# Reading a nanobody interface with SigE

The starting design is a nanobody (VHH) of 119 residues, and it has no reliably predicted position on its target. That target is SigE, an ECF RNA polymerase sigma factor from Planctomycetia. All structures and binding outcomes here come from computation, not measurement.

Target sequence: MSEFPETRDSLLVQVQDPANRDAWEMFARIYRPVIVRIARARGLQHADAQDLSQQVLMAVASAIGDWEKRDDSTRFRHWLSRVTKNAILNALMRRPRDQAVGGSSVDELLREAVDRDGATTELIETELRRELYLRAAEMVKVEFRPDSWQAFELSVAGDLTIEQIAAELGKSVGAIYTARSRIMFRLREVISELGEQDP

Starting nanobody: QVKLQESGGGLVQPGGSLRLSCASSVPISRGFRMGWYRQAPGKQRELVAGIGILGTTYYADSVKGRFTISRDDAKNTVFLQMNSLTTEDTAVYYCNAKQFDYFTAESYWGQGTQVTVSS

Predicted complex (target, then binder):
């Protein structure tokens, strides 16, 4: 609640400010489940996946604190995205703890990320897009009536036609289209605010 | 890449109950809409029940009040509790996961499990 209602920078830019604990907490809430899902897909047990996610988030927080060029928000956002992806990749390659001399070093995070055919990088990006959508949906759902949200979900997720949805919900076809349009618009806005990586 | 495995089908008498399970090879919480479909011989596959990414449920009219979809994200499993079965419920039941992100819609299907309701 401490921020103006005016237009403000995206979440990735906001975490640059070490005093902005709310931005960091939101960043962590988005990235932690992504890291856990990727770790679990790679065979880690749930507890180990949680430990890995904490290691990555701590490394990213440390790297943010070492950022030197704080005058270019666009460059910071791209840098943060790259550092985060590399931290995830390095953690998955099971870097030895004893070699963590550069574990907090930005140069080590950037230099050690090797992904031969880009498959892990693509997975990270796909899982992040999925999480941003889920988070945005959680935030937007509370802005709409439950039946409007149901109309939207059925219109985009199921195999039902708009006519079938209208009949199931006792609404006009126009009401279904309106709900879908309004909710999709809000989702796009929120996703843009969270990550600057629009769907 | 996402593998779904159904279980719990079988032969049951009219009025009986079955519980279908769908186990996923990857976490299905967060970002997946899960659904149960069925296909009777000579019929088109139809959506029976669905559960959205935020828990909103849908049921076809033919199964409302008799079937319940649920998910256990810790076990990466979706369930379909089927009560008061009739011979018209006889079909192969398929689990479906739709991955939701803004740019892509990917759909994954299980192999199906047979449910036979015979008098």
């Amino acid at each position: 609640m401490s921020e103006f209602p005016e237009t403000r920078d995206s979440l990735l830019v906001q975490v640059q400010d070490p005093a902005n604990r709310d931005a960091w907490e939101m960043f962590a809430r988005i990235y932690r489940p992504v890291i856990v899902r990727i770790a679990r897909a790679r065979g880690l047990q749930h507890a180990d996946a949680q430990d890995l996610s904490q290691q990555v988030l701590m490394a990213v927080a440390s790297a943010i604190g070492d950022w030197e060029k704080r005058d270019d928000s666009t460059r910071f956002r791209h840098w943060l995205s790259r550092v985060t992806k590399n931290a995830i990749l390095n953690a998955l390659m099971r870097r030895p703890r004893d070699q963590a001399v550069g574990g907090s070093s930005v140069d080590e995070l950037l230099r050690e990320a090797v992904d031969r055919d880009g498959a892990t990088t693509e997975l990270i990006e796909t899982e992040l897009r999925r999480e941003l959508y889920l988070r945005a949906a959680e935030m937007v759902k509370v802005e709409f009536r439950p039946d409007s949200w149901q109309a939207f979900e059925l219109s985009v997720a199921g195999d039902l036609t708009i006519e079938q949805i209208a009949a199931e919900l006792g609404k006009s076809v126009g009401a279904i289209y309106t709900a879908r349009s309004r909710i999709m618009f809000r989702l796009r806005e929120v996703i843009s605010e969270l990550g600057e990586q629009d769907p | 890449q996402v593998k779904l495995q159904e279980s719990g089908g079988g032969l049951v008498q009219p009025g009986g109950s079955l519980r279908l399970s769908c186990a996923s090879s990857v976490p299905i919480s967060r970002g997946f809409r899960m659904g149960w479909y069925r296909q009777a011989p000579g019929k088109q596959r139809e959506l029976v029940a669905g559960i959205g990414i935020l828990g909103t449920t849908y049921y076809a009219d033919s199964v409302k009040g008799r079937f319940t979809i649920s998910r256990d994200d810790a076990k990466n499993t979706v369930f379909l509790q089927m009560n008061s079965l009739t011979t018209e419920d006889t079909a192969v039941y398929y689990c479906n996961a739709k991955q939701f992100d803004y740019f892509t819609a990917e759909s994954y299907w299980g192999q199906g499990t047979q449910v036979t309701v015979s008098s």

Numbering is sequential along each chain, with no antibody scheme applied. Every mutation is in the binder, and each variant is made from and compared with the working design, the best one so far.

## The binder's CDR loops

Modeling suggests that R30T+Y58F+K98R loosens binding relative to the starting design. The mutations remove a charge from CDR1, drop a hydroxyl from CDR2 and exchange one basic side chain for another in CDR3. Neither design docks convincingly, so contacts cannot explain the difference, and the starting design stays.

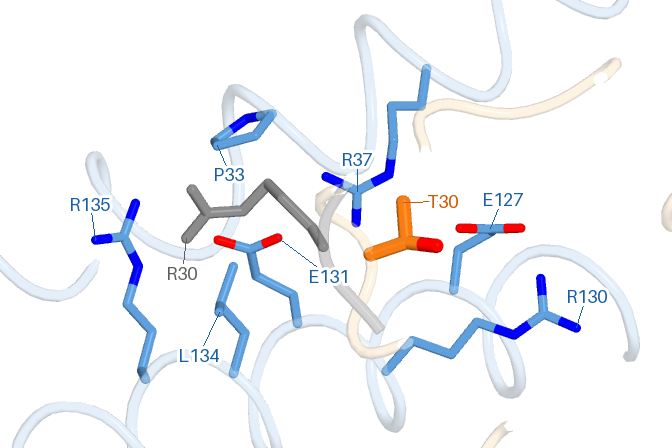
R30T near target Arg37, Glu131 and Leu134, with the old side chain gray, the new one orange and target residues blue. Here and below, any dashes link polar atoms that lie close in one sampled model; the description keeps to bonds found in a majority of the models.

Carrying T56I+Y58V, the nanobody is expected to be a weaker binder than the working design. Both CDR2 positions trade a hydroxyl-bearing side chain for a branched hydrocarbon. The placement remains uncertain, leaving no interface to interpret, and neither mutation is kept.

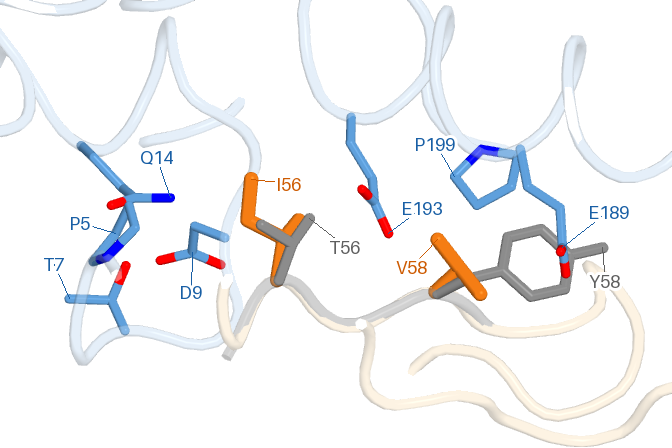
T56I+Y58V near target Pro5, Thr7 and Glu189, with the old binder laid onto the new pose.

Set against the working design, L54F+Y58H is predicted to bind far better. A defined complex now appears. In CDR2, Phe54 lies against target Ala137, Glu138, Lys141, Trp149 and Glu153, and its backbone hydrogen-bonds to that Glu153. Binder His58 rests on target Leu154 and Leu160.

Lysine and glutamate have hydrocarbon stems, which plausibly join the alanine and tryptophan in making a seat for the phenyl ring. The two mutations share the credit, and this variant becomes the working design.

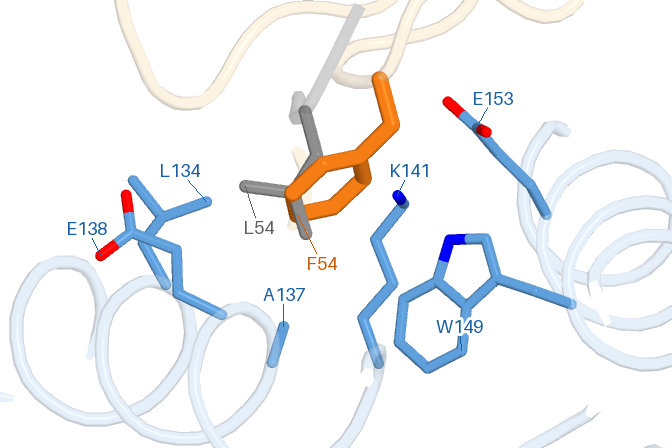
L54F among target Ala137, Glu138, Lys141, Trp149 and Glu153.

For F54R+K98F+Y102F, the computed outcome is strongly negative for binding, and the defined pose disappears. Arg54 puts a charge where the ring lay beside target Lys141. In CDR3, Phe98 replaces a lysine that hydrogen-bonded to the backbone of target Ala157, and Phe102 removes the hydroxyl from a ring touching target Tyr133, Met184 and Arg188. Any of these could contribute, and all are discarded.

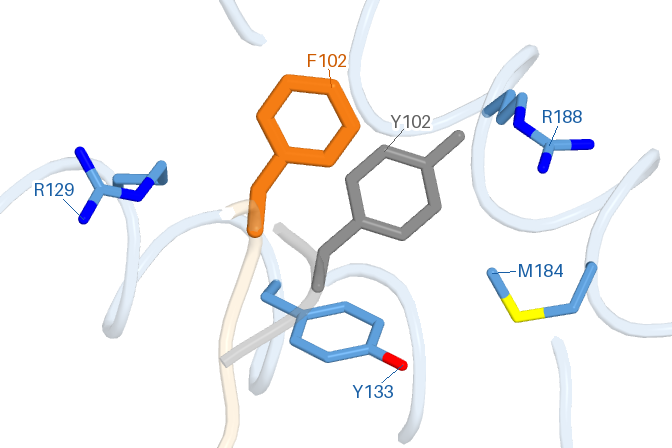
Y102F near target Tyr133, Met184 and Arg188, with the variant laid onto the earlier design's pose.

## Around target Tyr133 and Glu153

With R30Y+Y102I, predicted affinity is neither gained nor lost. In CDR1, Arg30 had salt bridges to target Glu131 and Glu138 but also sat near the like charge of target Arg135. Tyr30 gives up both attraction and repulsion and leans on target Arg37. Binder Ile102 keeps the tyrosine's contact with target Met184 and exchanges Tyr133 and Arg188 for Val156. These trades may cancel, and the working design stands.

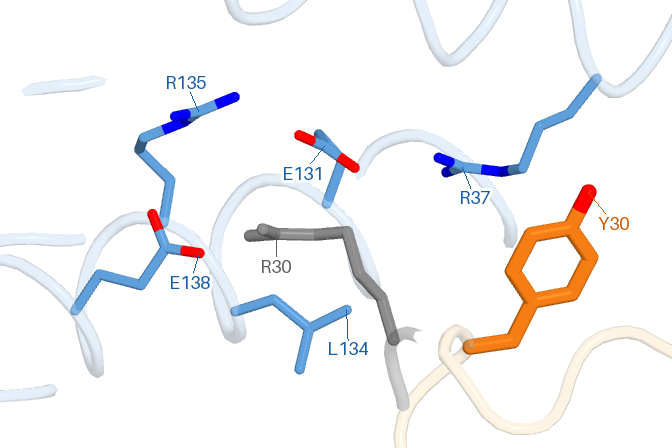
R30Y near target Arg37, Glu131, Arg135 and Glu138.

R33Y+Y102I is evaluated next, and it helps predicted binding. In CDR1, Arg33 had a salt bridge to target Asp159. Tyr33 instead hydrogen-bonds to target Tyr133 and lies over Glu153, Val156 and Ala157. This time binder Ile102 retains the target's Tyr133, Met184 and Arg188 and adds Ile191. Nearby, binder Phe100 reaches target Met184, and binder Asp101 reaches target Arg129.

Broader nonpolar packing seems to outweigh the lost salt bridge. Comparison with the preceding variant points toward Tyr33, although it is never tested alone. Both mutations enter the working design.

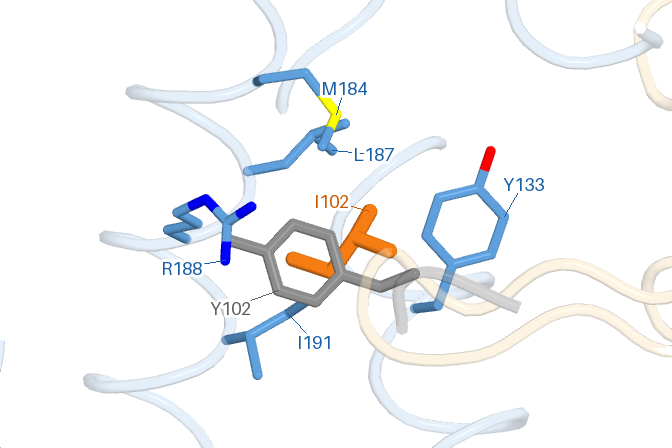
Y102I among target Tyr133, Met184, Leu187, Arg188 and Ile191.

The modeled complex suggests that G52A+T57S leaves binding unchanged. In CDR2, Ala52 presses on target Glu153, which the glycine only grazed, while Ser57 brushes target Leu154 where threonine had no lasting contact. However, binder Tyr33 and Ile53 lose their contacts with target Glu153, and binder Lys98 leaves target Ala157. Contacts appear merely redistributed, and the pair is not adopted.

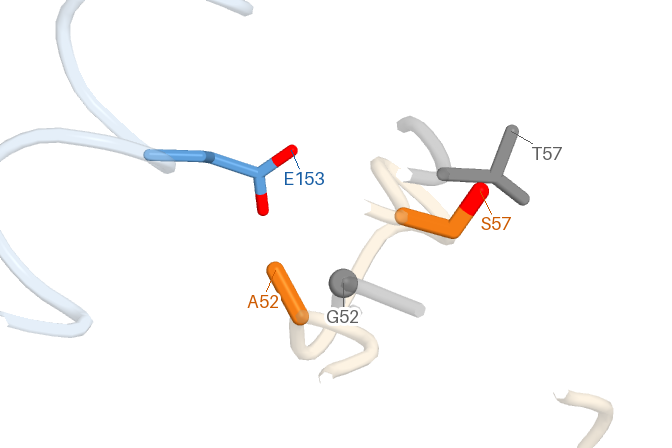
G52A+T57S beside target Glu153.

Carrying F54N+K98H+Q99E, the nanobody is predicted to be a much weaker binder, and it no longer docks reliably. Asn54 is small and polar for the phenyl ring's site. His98 replaces a lysine that formed a salt bridge with target Asp159, and Glu99 replaces a glutamine hydrogen-bonded to target Arg130. Glutamate might seem a good partner for arginine, but its effect cannot be separated here. The working design stays.

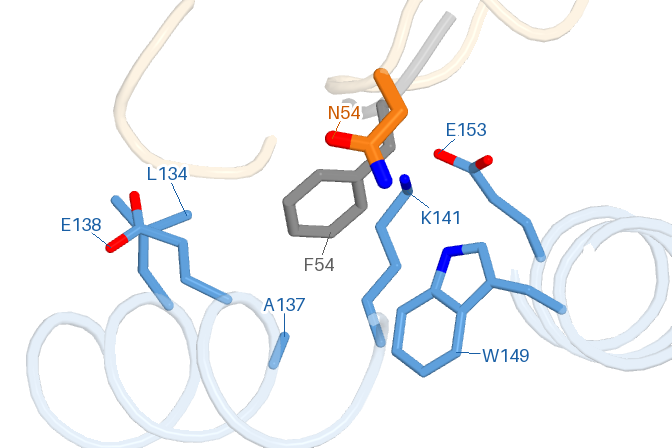
F54N near target Ala137, Lys141 and Trp149, with the variant laid onto the earlier design's pose.

## The target's 157–160 loop and neighboring helices

Against the working design, R30Y+T56N+K98A has superior predicted binding. Tyr30 keeps contact with target Arg37 without the arginine's like charge, though a salt bridge to target Glu131 goes. In CDR2, Asn56 preserves the threonine's hydrogen bond to target Glu153 with less packing. Ala98 still touches target Ala157 but gives up the salt bridge to Asp159.

The framework adjusts too. Binder Arg45 now pairs with target Asp159, and binder Tyr37 trades its hydrogen bond to that aspartate for packing on target Gly158 and Leu160. Shortening residue 98 may let the framework settle against this loop, though no mutation is isolated. All three carry forward.

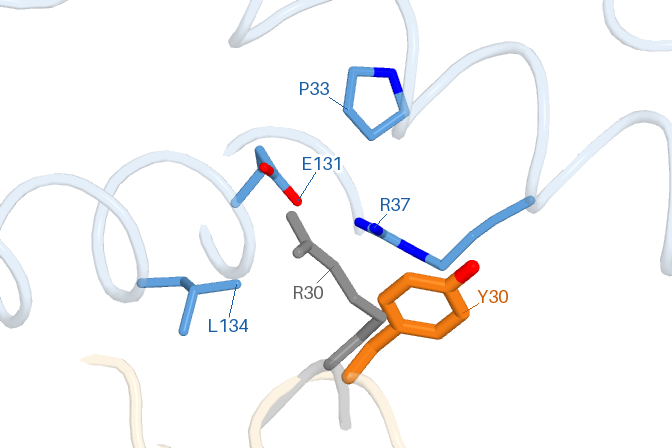
R30Y near target Pro33, Arg37, Glu131 and Leu134.

For Y30F+F100Y, the computed effect on binding is strongly negative. Phe30 keeps target Arg37 and adds Arg130 and Leu134. In CDR3, Phe100 sat among target Tyr133, Phe152, Val156 and Met184, whereas Tyr100 hydrogen-bonds to target Glu153 and loses Phe152 and Met184. Binder Tyr33 also loses its hold on target Tyr133 and Val156.

The added hydroxyl may draw the ring out of a hydrophobic pocket, so a new hydrogen bond need not be an improvement. Both mutations are dropped.

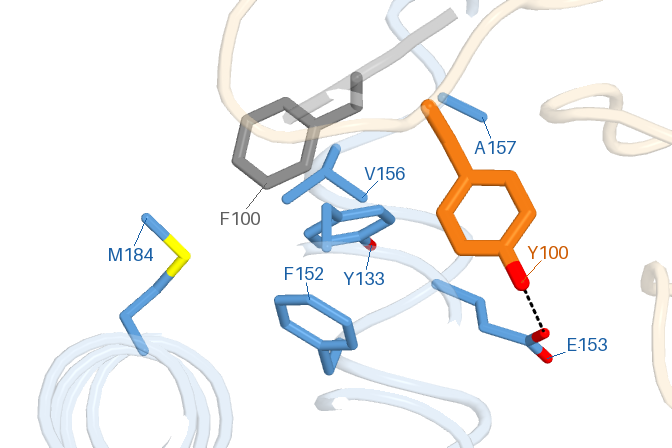
F100Y among target Tyr133, Phe152, Glu153, Val156 and Met184.

## CDR2 and CDR3 along the helical face

As a result of G52Y+F54I, much predicted affinity is lost, along with any dependable pose. Tyr52 introduces a large ring where glycine just skimmed target Glu153, so crowding is plausible. Ile54 branches close to the backbone and may fit poorly against target Ala137, Glu138 and Lys141. The working design is retained.

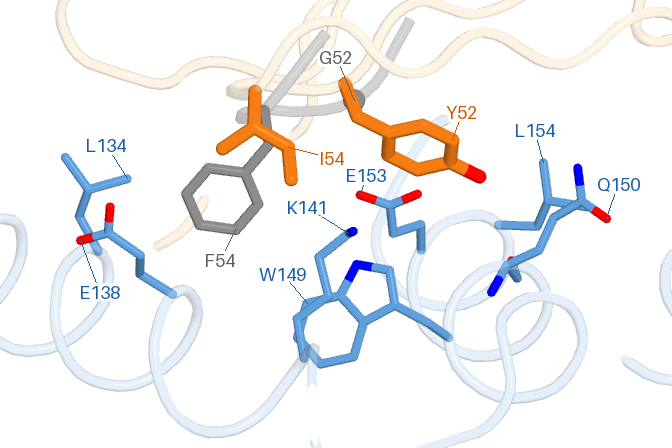
G52Y+F54I near target Lys141, Trp149 and Glu153, with the variant laid onto the earlier design's pose.

When evaluated, F54L+H58Y+I102F neither helps nor hurts predicted binding. Leu54 covers the phenyl ring's site and adds target Leu134. Tyr58 hydrogen-bonds to target Glu153, replacing the histidine's bonds to Gln150 and Glu168. Phe102 keeps the isoleucine's partners and adds target Pro199, while binder Gln99 loses target Arg130.

Notice that Leu54 and Tyr58 are the starting residues. With the other mutations present, the modeled complex no longer depends on Phe54 and His58. The working design nevertheless stays as it is.

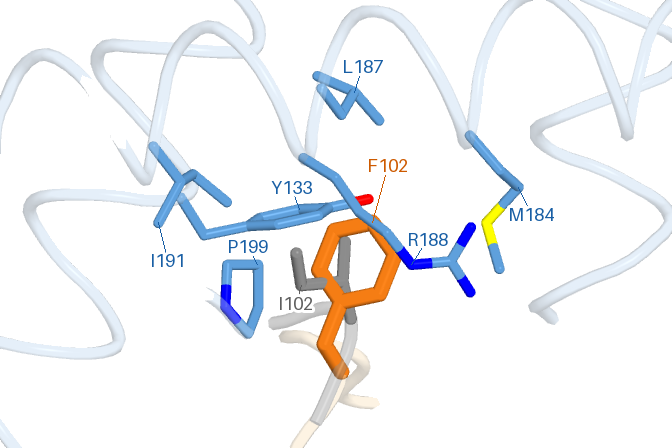
I102F among target Tyr133, Met184, Leu187, Arg188, Ile191 and Pro199.

Modeling suggests that F54M+Y59F+F103L greatly loosens binding, leaving the placement unresolved. Met54 is nonpolar but more flexible than the ring it replaces. In CDR2, Tyr59 had only a glancing contact with target Glu168, while in CDR3 Leu103 removes a ring that lay on target Arg129. Positions 54 and 103 are the likelier causes, and nothing is kept.

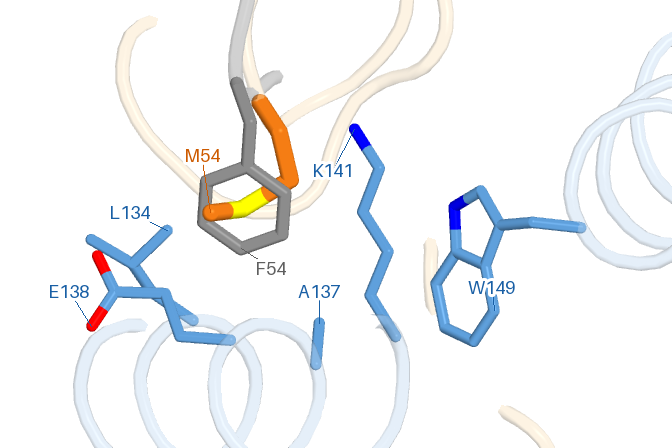
F54M near target Leu134, Ala137, Glu138, Lys141 and Trp149.

Carrying Q99L+F103D, the nanobody is predicted to be a weaker binder than the working design. Leu99 cannot make the glutamine's hydrogen bond to target Arg130 and finds no stable partner. Asp103 hydrogen-bonds to target Tyr133, but the phenyl ring's packing on target Arg129 is gone, and binder Ile102 slips off target Ile191. The new bond apparently fails to repay these losses, so the variant is set aside.

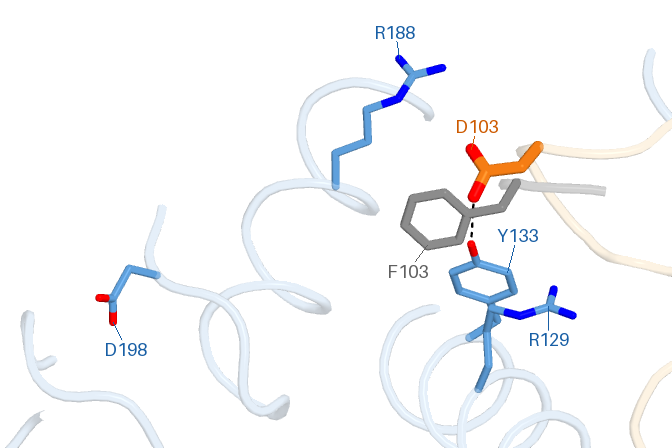
F103D near target Arg129, Tyr133 and Arg188.

Set against the working design, Y33F+Y59R is indistinguishable in predicted binding. Phe33 lacks the hydrogen bond to target Tyr133 but still covers Glu153 and Ala157, exchanging Val156 for Leu154. Arg59 makes no consistent contact, despite the tyrosine's slight touch on target Glu168. Binder Tyr37 shifts toward target Asp159. The ring at 33 may matter more than its hydroxyl, and neither mutation is adopted.

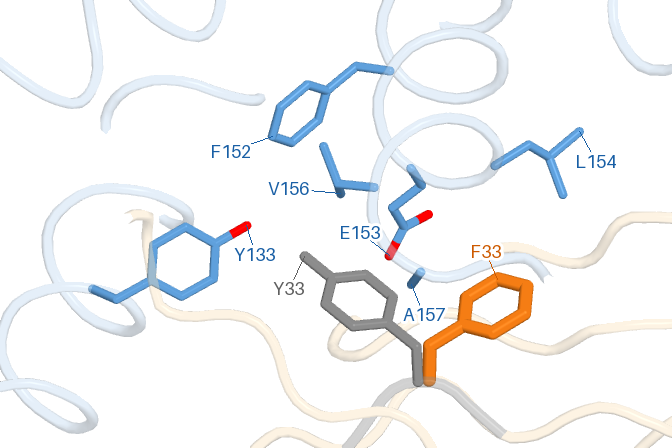
Y33F among target Tyr133, Glu153, Leu154, Val156 and Ala157.

The computed outcome for F54Y+F103R is strongly negative for binding, with no trustworthy pose. Tyr54 adds a hydroxyl that the site by target Ala137 and Lys141 may not accommodate. Arg103 puts a positive charge where phenylalanine rested on target Arg129, inviting repulsion. Either could be responsible, and both are discarded.

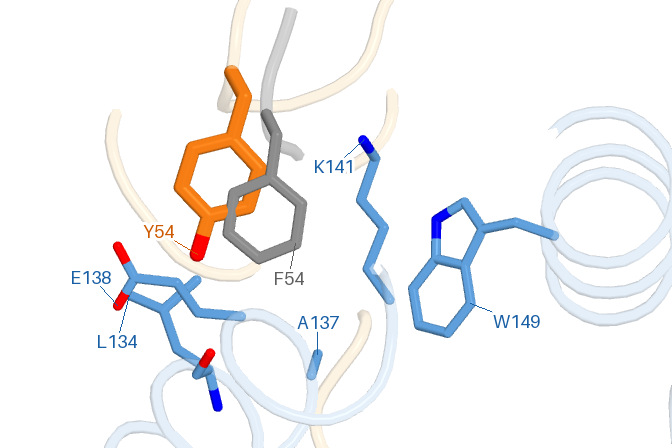
F54Y near target Ala137, Glu138 and Lys141, with the variant laid onto the earlier design's pose.

With F54I+F100L+I102D, a large amount of predicted affinity is lost, and the model cannot settle on a complex. Ile54 again replaces the CDR2 ring, and Leu100 offers less surface to target Tyr133, Phe152, Val156 and Met184. Asp102 brings a charge to the patch around target Leu187 and Ile191, where burying it would probably be costly despite nearby Arg188. The working design stands.

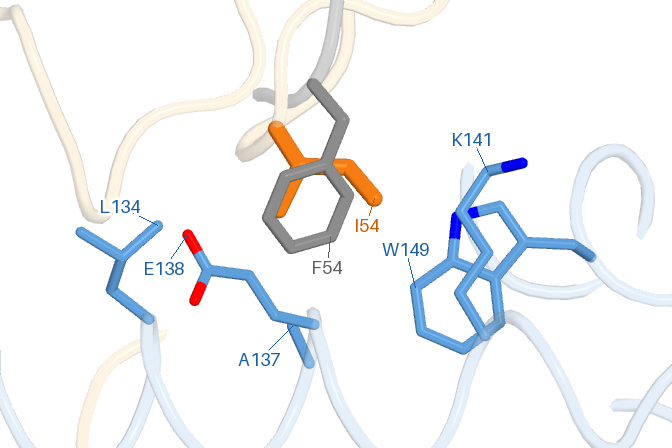
F54I near target Leu134, Ala137, Glu138, Lys141 and Trp149.

## The edges of the interface

On evaluation, Y30R+Y59M neither helps nor hurts predicted binding. Arg30 gives up the tyrosine's contact with target Arg37 and sits near the like charge of target Arg135. Met59 grazes target Glu168 just as tyrosine did. Both positions seem tolerant, which suggests that R30Y contributed little to the earlier gain. The variant is not taken up.

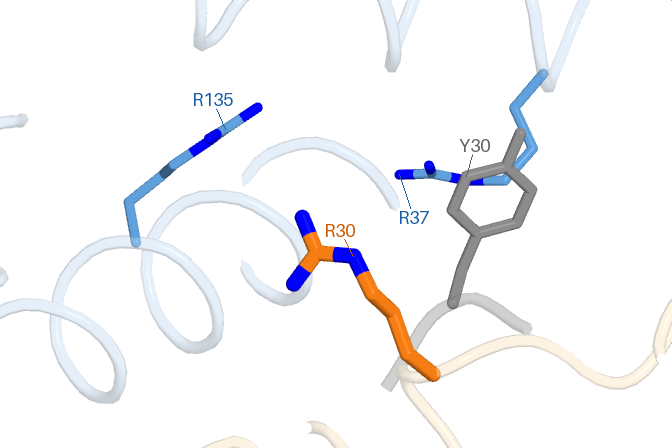
Y30R near target Arg37 and Arg135.

## What SigE wants from a binder

The best design overall carries R30Y+R33Y+L54F+T56N+Y58H+K98A+Y102I. It has a confidently modeled interface and is predicted to bind far better than the start.

Its sequence: QVKLQESGGGLVQPGGSLRLSCASSVPISYGFYMGWYRQAPGKQRELVAGIGIFGNTHYADSVKGRFTISRDDAKNTVFLQMNSLTTEDTAVYYCNAAQFDIFTAESYWGQGTQVTVSS

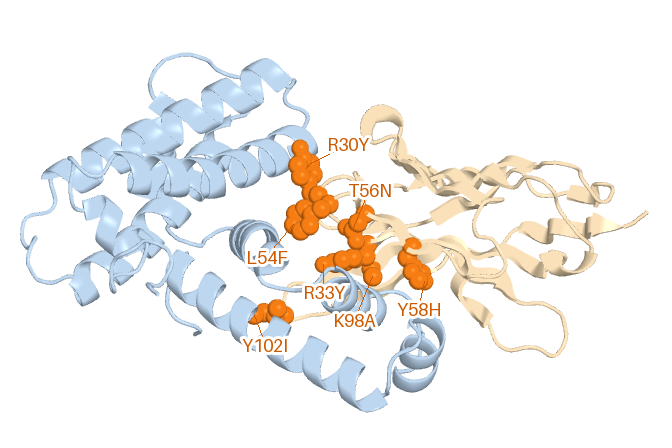
The whole final complex, with the target pale blue, the binder pale orange and side chains that differ from the start as orange spheres.

The predictions favor a hydrophobic CDR3 core, with Phe100 among target Tyr133, Phe152, Val156 and Met184, and isoleucine or phenylalanine at binder position 102 reaching target Leu187 and Ile191. Beside this core, they favor polar Gln99 against target Arg130 and the Phe103 ring against target Arg129.

In CDR1, the models favor an aromatic ring at 33 over target Glu153 and Ala157. In CDR2, they favor phenylalanine at 54, with leucine tolerated in a developed interface, along with a small residue at 52 and hydrogen-bonding side chains at 56 and 58. A small residue at 98 suits the arrangement in which framework Tyr37 and Arg45 engage the target's 157–160 loop. Binder positions 30 and 59 appear forgiving.

The predictions argue against arginine, asparagine, isoleucine, methionine or tyrosine at binder position 54, bulk at 52, a hydroxyl at 100, and charge at 102 or 103. Each was tried alongside other mutations, so these warnings are inferences. Overall, the models favor preserving close nonpolar packing, even at the price of a salt bridge or hydrogen bond.